# Mutating a minibinder against a Nocardioides DUF3263 protein

The starting design was a helical minibinder of 94 residues that laid its second and third helices against a DUF3263 domain-containing protein from Nocardioides. All structures, and every verdict on whether a mutation helped, hurt or left binding unchanged, came from computation rather than measurement.

Target sequence: MEAITEGLTEFDREILELERQWWKYPAAKESAIRERWDISATRYYQLLNVLIDRPEALEYDPMLVRRLHRVRDARRDRRSQDRALST

Starting binder sequence: PSKKEKLIETLKELRDIVSEVLKDPKTMEKYMKEIGKKLMAIQDLGPNMPPDVIDLLLELMDVFDEIFEQGGKYNKKLMKKMKKIIEEAIKKLQ

Predicted starting complex, target first:
Amino acid sequence: MEAITEGLTEFDREILELERQWWKYPAAKESAIRERWDISATRYYQLLNVLIDRPEALEYDPMLVRRLHRVRDARRDRRSQDRALST
Amino acid sequence: PSKKEKLIETLKELRDIVSEVLKDPKTMEKYMKEIGKKLMAIQDLGPNMPPDVIDLLLELMDVFDEIFEQGGKYNKKLMKKMKKIIEEAIKKLQ
């Protein structure tokens, strides 16, 4: 019996596909997330952050994942700079 | 057409849209959806390009993501930066 490495679930792929198409729904993203999966935006971003660090996500859509890493890094850098400036 | 040829065509179309917005900032809202569609197409075409082109495409998406996070409003500085990146990417692809 050969071991089969578990890849992305259908839920994982659906998250990545929403992120691919986010330009369509800038104001409605949280509503779309709630409507489709009945989860909060906070929970969604927790799941997304874990997902985009998986090698399988990079393999699935390398450009999207690279973009999402850059968005996350930019937000982290902005928060760090804002804290430094406000002190 | 090849992926490279499609990418060049898409970049030229995006350049033309960005140029129109710079000439008439009121068109920003009208073009925001189409700018996003062109960037999505670029994201699909980009993975097989040379690394220096890929870096430019990621920089282009950084600018759009910044515009998006600011509510999608016209920003002359960001639109000019977008145009400059697009022109450099076209030049490298020839």
């Amino acid at each position: 019996m050969e071991a089969i490495t578990e890849g992305l679930t259908e839920f994982d792929r659906e998250i990545l596909e929403l992120e691919r198409q986010w330009w369509k729904y800038p104001a409605a993203k949280e509503s779309a997330i709630r409507e489709r999966w009945d989860i909060s935006a906070t929970r969604y971003y927790q799941l997304l952050n874990v997902l985009i660090d998986r090698p399988e996500a990079l393999e699935y859509d390398p450009m999207l994942v690279r973009r999402l890493h850059r968005v996350r890094d930019a937000r982290r850098d902005r928060r760090s700079q804002d804290r430094a400036l406000s002190t | 057409p090849s992926k490279k040829e499609k990418l060049i065509e898409t970049l030229k179309e995006l350049r033309d849209i960005v140029s129109e917005v710079l000439k008439d900032p009121k068109t920003m809202e009208k073009y925001m959806k189409e700018i996003g569609k062109k960037l999505m197409a670029i994201q699909d075409l980009g993975p097989n390009m040379p690394p220096d082109v890929i870096d430019l495409l990621l920089e282009l998406m950084d600018v759009f993501d910044e515009i998006f996070e600011q509510g999608g409003k016209y920003n002359k500085k960001l639109m000019k930066k977008m145009k400059k990146i697009i022109e450099e990417a076209i030049k490298k692809l020839q």

From binder helix 2, Lys33, Lys37 and Met40 rested against target Trp23, and Asp44 formed a salt bridge with target Arg20. On helix 3, Ile54, Leu57, Leu58 and Met61 gathered around target Met63, while Phe68 met target Trp22 and Pro26. The binder's Asp62, Asp65 and Glu69 paired with the target's Arg70, Arg67 and Arg75/Arg78, respectively.

Each round mutated the binder and compared the result with the baseline, the best design up to that point.

## 1. Asp65→Leu

With Asp65→Leu, the binder was predicted to bind worse. The aspartate on helix 3 had paired with target Arg67 and touched Val71, whereas leucine lay against target Trp22. The new hydrophobic contact apparently did not make up for leaving the arginine without its acidic partner. The baseline was unchanged.

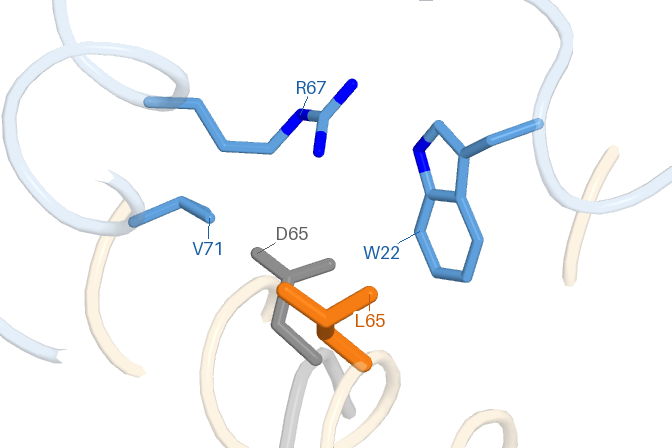
Asp65→Leu beside target Trp22, Arg67 and Val71, with the old side chain in gray, the new one in orange and target residues in blue. Here and below, any dashes link polar atoms that lie close in one sampled model; the text goes by what most predictions agree on, which may be fewer bonds.

## 2. Lys37→Val, Gln43→Leu, Leu57→Phe and Leu58→Asp

Predicted affinity fell sharply with Lys37→Val, Gln43→Leu, Leu57→Phe and Leu58→Asp, and the variant was dropped. It could not be placed reliably on the target. Three of the original residues had touched target Met63, with Leu58 also lying along Arg66, Arg67 and Arg70. A charge in this nonpolar cluster may have been costly, but no mutation was tested alone.

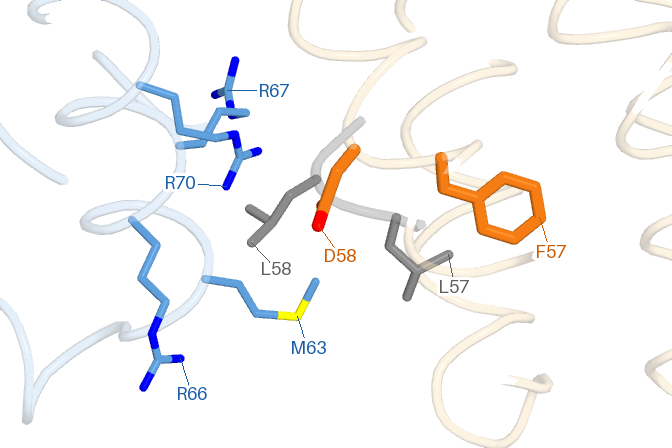
Leu58→Asp and Leu57→Phe with target Met63, Arg66, Arg67 and Arg70.

## 3. Thr27→Ser, Lys37→Phe, Asp44→Thr and Glu88→Lys

Together, Thr27→Ser, Lys37→Phe, Asp44→Thr and Glu88→Lys left predicted affinity about the same, so the baseline stayed. Binder positions 27 and 88 made no lasting target contact, and Phe37 leaned on target Trp23 as lysine had. Thr44 gave up the salt bridge to target Arg20 but also removed a negative charge near target Asp61, effects that may have offset each other.

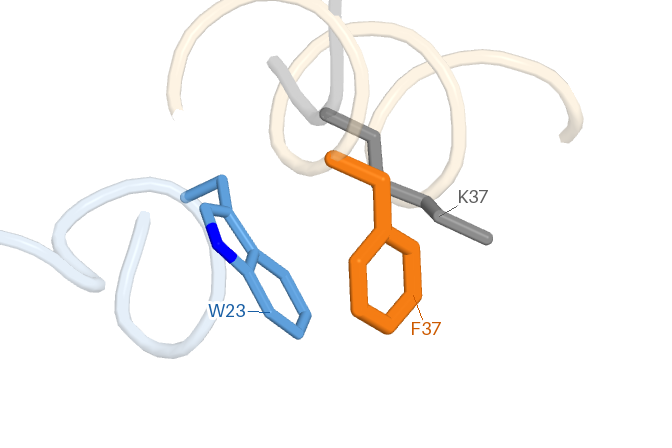
Lys37→Phe next to target Trp23.

## 4. Asp55→Asn

Asp55→Asn was computed to be roughly neutral and was not adopted. The aspartate on helix 3 had no steady partner on the target, and asparagine only grazed target Arg66. In this setting the position seemed too peripheral for its charge to matter.

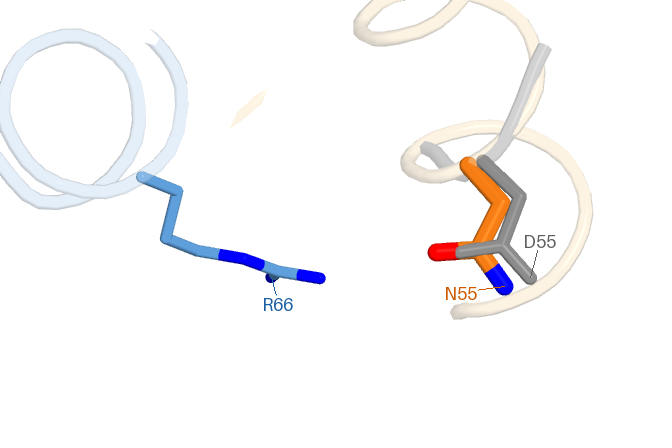
Asp55→Asn near target Arg66.

## 5. Phe64→Met

The Phe64→Met variant was expected to be a much stronger binder and became the baseline. Phenylalanine on helix 3 had made no stable target contact, but methionine settled against target Trp22, as did the binder's Met61 and Asp65. Binder Lys33, Lys37 and Met40 let go of target Trp23, and Pro47 gained target Pro62. The flexible, unbranched methionine probably let the binder close around the indole ring of Trp22.

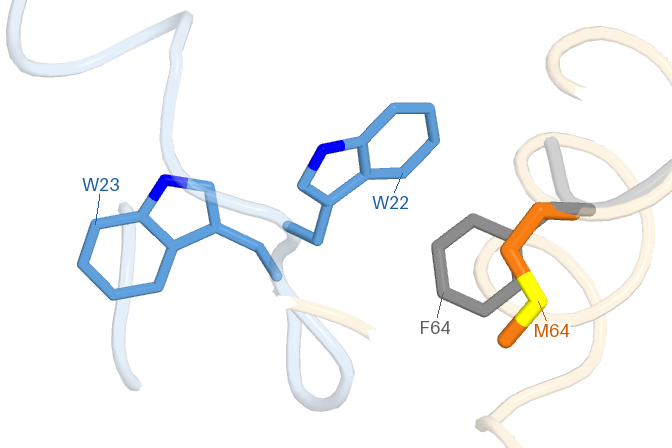
Phe64→Met with target Trp22 and Trp23.

## 6. Phe68→Met

Predicted binding changed little with Phe68→Met, and phenylalanine was retained. Its ring had covered target Trp22, Trp23 and Lys24, and methionine kept hold of Trp22 and Lys24. Binder Glu29 gained a salt bridge to that lysine, while Asp65 now met the tryptophan through a hydrogen bond. Either large hydrophobic side chain appeared adequate for this loop.

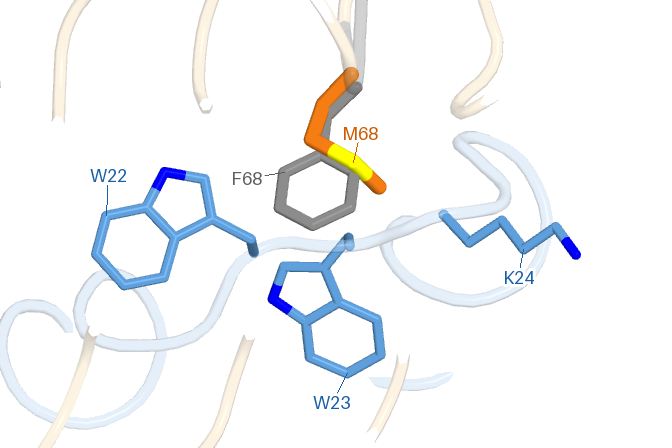
Phe68→Met against target Trp22, Trp23 and Lys24.

## 7. Asp65→Tyr

Asp65→Tyr made the design less likely to bind, by the model, and was rejected. Tyrosine still touched target Trp22 and Arg67 and hydrogen-bonded to the backbone of Arg20, but the salt bridge was gone. The binder also shifted, and its Gln43 lost a hydrogen bond to target Arg67. As with leucine, extra bulk seemed a poor trade for the charge.

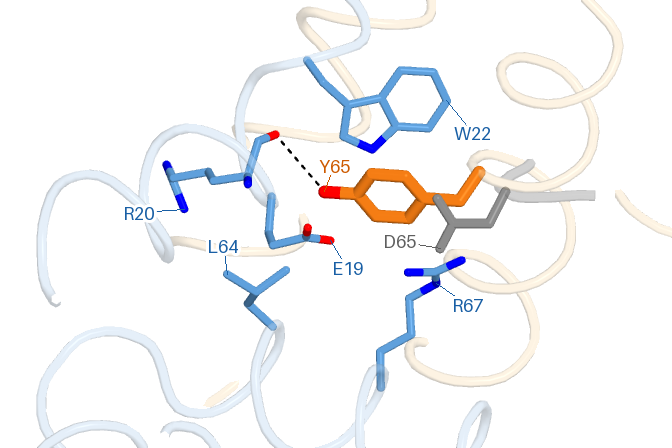
Asp65→Tyr, with the old binder laid onto the new pose, among target Glu19, Arg20, Trp22, Leu64 and Arg67.

## 8. Asp44→Pro

Asp44→Pro was computed to be unfavorable, leaving the baseline in place. Proline made no persistent target contact, so the salt bridge to target Arg20 disappeared. Threonine had lost the same bridge in round 3 without an evident penalty, though among other mutations and on an earlier baseline. Proline, which lacks a backbone amide hydrogen, may additionally have disturbed helix 2.

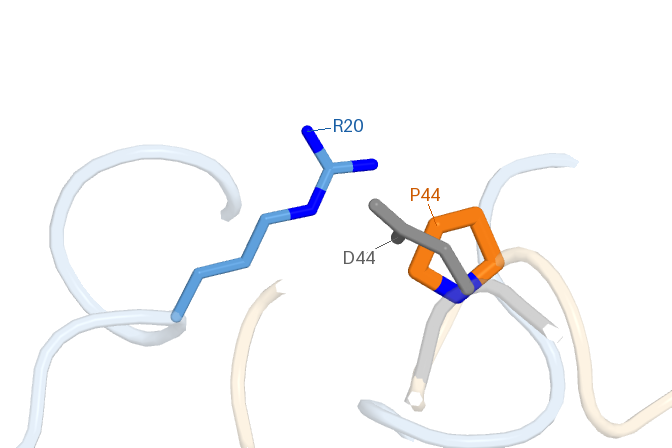
Asp44→Pro opposite target Arg20.

## 9. Asp65→Gly

Asp65→Gly caused a large decrease in predicted affinity and was discarded. Glycine had no side chain to offer target Arg67 or Val71 and only brushed Trp22. The binder's Met61 and Met64 also left that tryptophan, and Glu69 lost its salt bridge to target Arg75. Removing both charge and side chain, with a residue that favors helices poorly, seemed to loosen the surrounding interface.

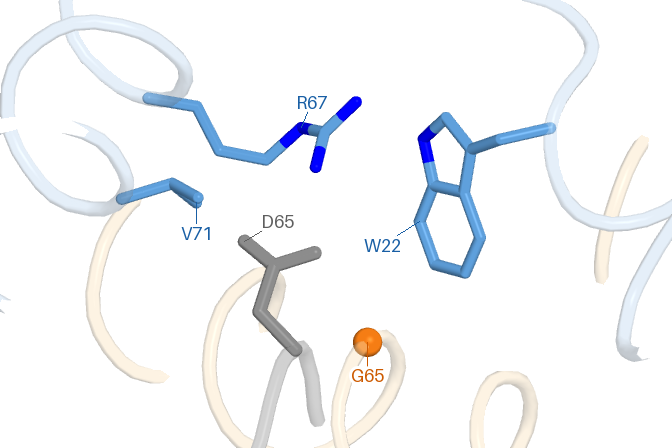
Asp65→Gly with target Trp22, Arg67 and Val71.

## 10. Leu39→Ile, Met61→Ser, Asp62→Lys and Asp65→Lys

The combination of Leu39→Ile, Met61→Ser, Asp62→Lys and Asp65→Lys was predicted to bind far worse and was set aside. No trustworthy complex emerged. Binder Leu39 and Met61 had flanked target Trp22, and the two aspartates had paired with target Arg70 and Arg67. Lysines facing those arginines would plausibly be repelled, although the loss of nonpolar surface at position 61 could also have contributed.

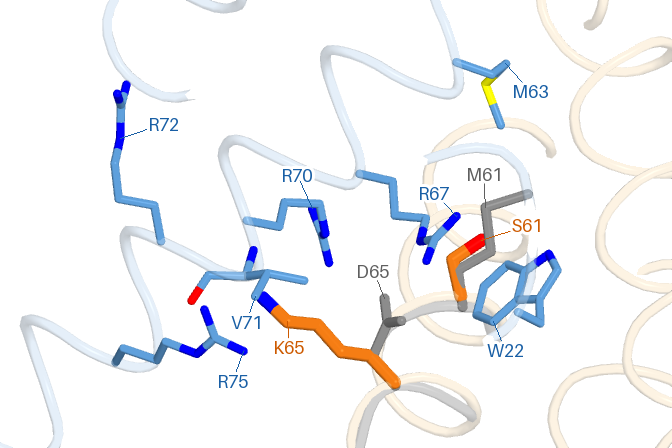
Asp65→Lys and Met61→Ser, with the variant laid onto the earlier design's pose, near target Trp22, Met63, Arg67, Arg70 and Arg75.

## 11. Met40→Phe, Ile54→Val, Asp65→Glu and Phe68→Tyr

Met40→Phe, Ile54→Val, Asp65→Glu and Phe68→Tyr were computed to be strongly unfavorable as a set, and none was kept. Glu65 preserved the bridge to target Arg67 and added Arg75, while Tyr68 hydrogen-bonded to the backbone of target Trp23. Val54 remained marginal. However, Phe40 lost target Gln21, and binder Met64 came away from target Trp22. That separation may have mattered, but the contacts did not explain so large a decline.

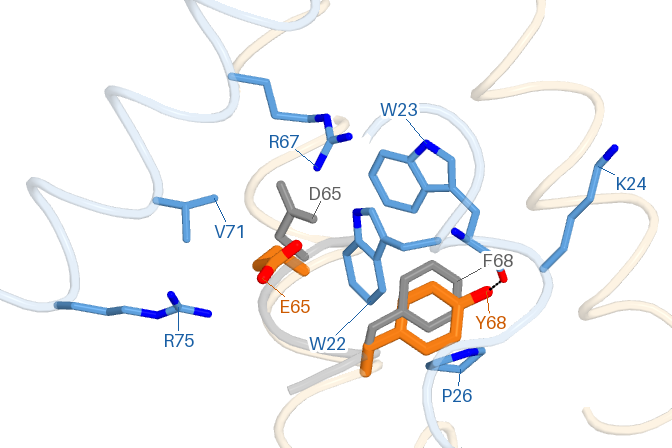
Asp65→Glu and Phe68→Tyr with target Trp22, Trp23, Lys24, Arg67 and Arg75.

## 12. Leu39→Phe, Leu58→Ile, Phe68→Gly and Gly71→Ser

A much weaker binder was expected from Leu39→Phe, Leu58→Ile, Phe68→Gly and Gly71→Ser, so the baseline held. Ile58 reproduced the leucine's contacts, Phe39 added target Arg67, and Ser71 reached target Tyr25. Gly68 scarcely reached the target loop from Trp22 to Lys24, and binder Met61 lost Trp22. Removing the ring at position 68 was a plausible cause, though it was not isolated.

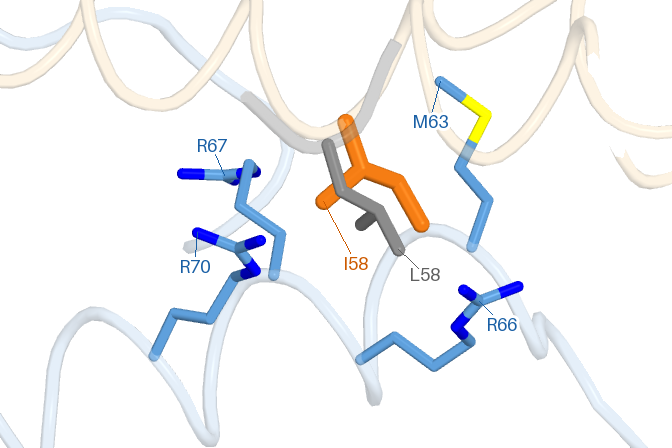
Leu58→Ile beside target Met63, Arg66, Arg67 and Arg70.

## 13. Gln43→Met, Ile54→Gln, Asp55→Asn and Met61→Phe

Predicted affinity increased with Gln43→Met, Ile54→Gln, Asp55→Asn and Met61→Phe, and all four entered the baseline. Met43 gave up a hydrogen bond to target Arg67 but spanned Trp22, Met63 and Leu64. Phe61 left target Met63 and stayed against Trp22 and Arg67, neighbors well suited to an aromatic ring. Gln54 and Asn55 both hydrogen-bonded to target Arg66, which the binder had only skimmed from position 54.

Fuller nonpolar contact and a better polar edge may both have helped. Asn55 alone had been neutral on the starting design, and the credit could not be divided.

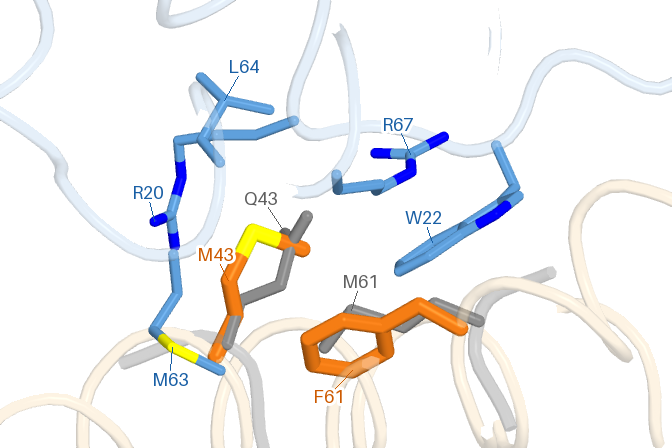
Gln43→Met and Met61→Phe among target Arg20, Trp22, Met63, Leu64 and Arg67.

## 14. Leu39→Ala, Leu58→Ile, Met64→Arg and Gly71→Ile

By the model, Leu39→Ala, Leu58→Ile, Met64→Arg and Gly71→Ile made binding far less likely, and the set was rejected. The variant had no dependable binding position. Binder Leu39 and Met64 had both touched target Trp22, so shortening one and charging the other may have spoiled its pocket. The effects of the two isoleucines could not be separated from this.

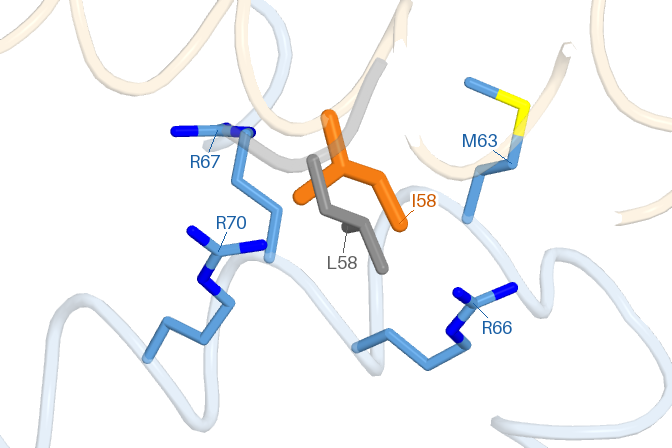
Leu58→Ile with target Met63, Arg66, Arg67 and Arg70.

## 15. Leu39→Phe, Met40→Glu, Phe61→Tyr and Asp65→Trp

After Leu39→Phe, Met40→Glu, Phe61→Tyr and Asp65→Trp, predicted affinity decreased steeply, and the baseline stood. All three new rings touched target Trp22, with Tyr61 also hydrogen-bonding to it, but binder Met43 lost target Trp22 and Leu64. Glu40 paired with target Arg20 while approaching the like-charged Glu17, and Trp65 forfeited the bridge to target Arg67. Crowding and less suitable charges were both possible causes.

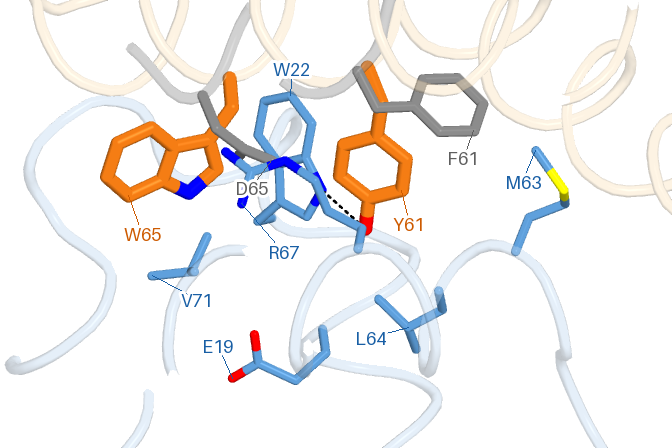
Phe61→Tyr and Asp65→Trp with target Trp22, Met63, Leu64, Arg67 and Val71.

## 16. Phe61→His, Met64→Phe, Asp65→Asn and Gly71→Ser

The variant carrying Phe61→His, Met64→Phe, Asp65→Asn and Gly71→Ser was predicted to bind much worse and was not kept. His61 hydrogen-bonded to target Trp22 and Arg67, Phe64 touched target Trp22 and Trp23, and Ser71 had no steady contact. Asn65 lost both the salt bridge to target Arg67 and the hydrogen bond to Trp22. Neutralizing position 65 and undoing Met64 were both credible contributors, given the earlier single mutations.

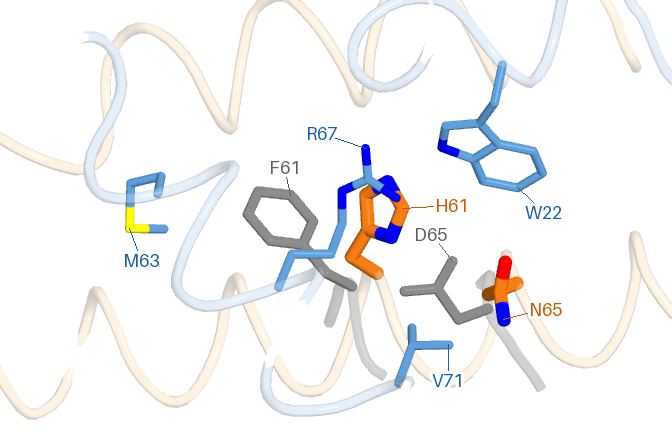
Phe61→His and Asp65→Asn near target Trp22, Met63, Arg67 and Val71.

## 17. Phe61→Glu

Phe61→Glu was computed to be highly unfavorable, so phenylalanine stayed. The ring had lain against target Trp22 and Arg67, and with glutamate no convincing complex was found. Although an acid might seem suited to a nearby arginine, this position apparently needed a large nonpolar surface beside the tryptophan.

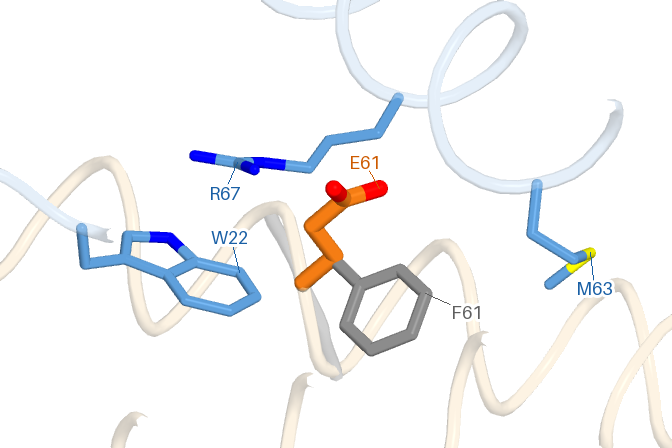
Phe61→Glu, with the variant laid onto the earlier design's pose, beside target Trp22, Met63 and Arg67.

## 18. Met43→Arg, Glu59→His, Phe61→Tyr and Phe68→Ile

Met43→Arg, Glu59→His, Phe61→Tyr and Phe68→Ile gave what was expected to be a far weaker binder, which was discarded. Arg43 left target Trp22 and Leu64 and brought its positive charge close to target Arg20. Ile68 kept only Lys24 of the target loop. His59 hydrogen-bonded to target Arg70 and Tyr61 added target Met63, but these gains seemed insufficient against the repulsion and the reduced cover on Trp22.

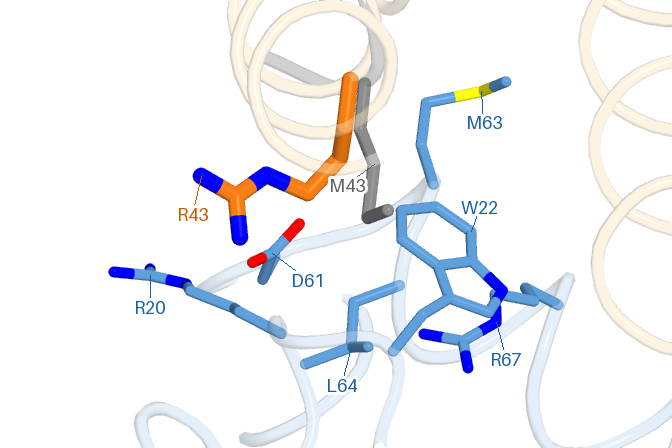
Met43→Arg among target Arg20, Trp22, Asp61, Met63, Leu64 and Arg67.

## The final design and what the target favors

The best design came from round 13 and carried Gln43→Met, Ile54→Gln, Asp55→Asn, Met61→Phe and Phe64→Met. It was predicted to bind far better than the start, with a confidently modelled interface.

Final binder sequence: PSKKEKLIETLKELRDIVSEVLKDPKTMEKYMKEIGKKLMAIMDLGPNMPPDVQNLLLELFDVMDEIFEQGGKYNKKLMKKMKKIIEEAIKKLQ

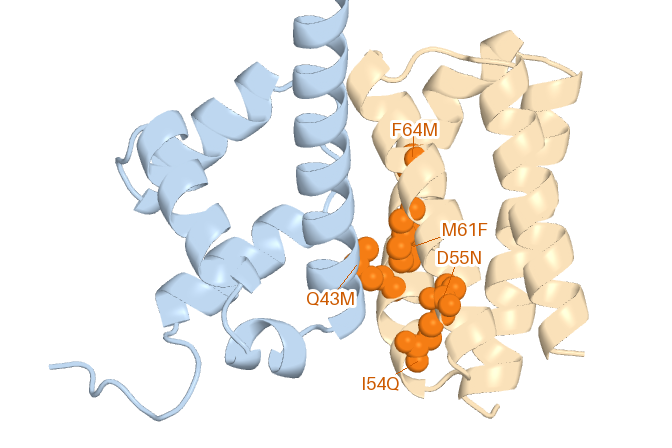
The final complex, with the target in pale blue, the binder in pale orange and side chains that differ from the start as orange spheres.

The predictions favored a hydrophobic enclosure for target Trp22, formed by binder Leu39, Met40, Met43, Phe61, Met64 and Phe68. Methionine at 64 was the clearest single gain, position 61 called for a large nonpolar residue, and position 68 accepted phenylalanine or methionine. Binder Met43, Pro47, Leu57 and Leu58 extended this surface over target Met63.

Around that core, the predictions favored acids facing the target's arginines. Binder Asp65 opposite target Arg67 was best supported, since every single replacement lowered predicted affinity. Binder Asp62, Glu69 and Asp44 paired with target Arg70, Arg75 and Arg20, although the last pairing appeared dispensable in one variant. Amides at binder positions 54 and 55 suited target Arg66 as part of a combined change.

The predictions argued against glutamate at binder position 61, proline at 44, and glycine or bulky uncharged residues at 65. Less certainly, because the evidence came from grouped mutations, they also disfavored positive charges near the target's arginines, charges within the hydrophobic core, and small side chains that left target Trp22 uncovered.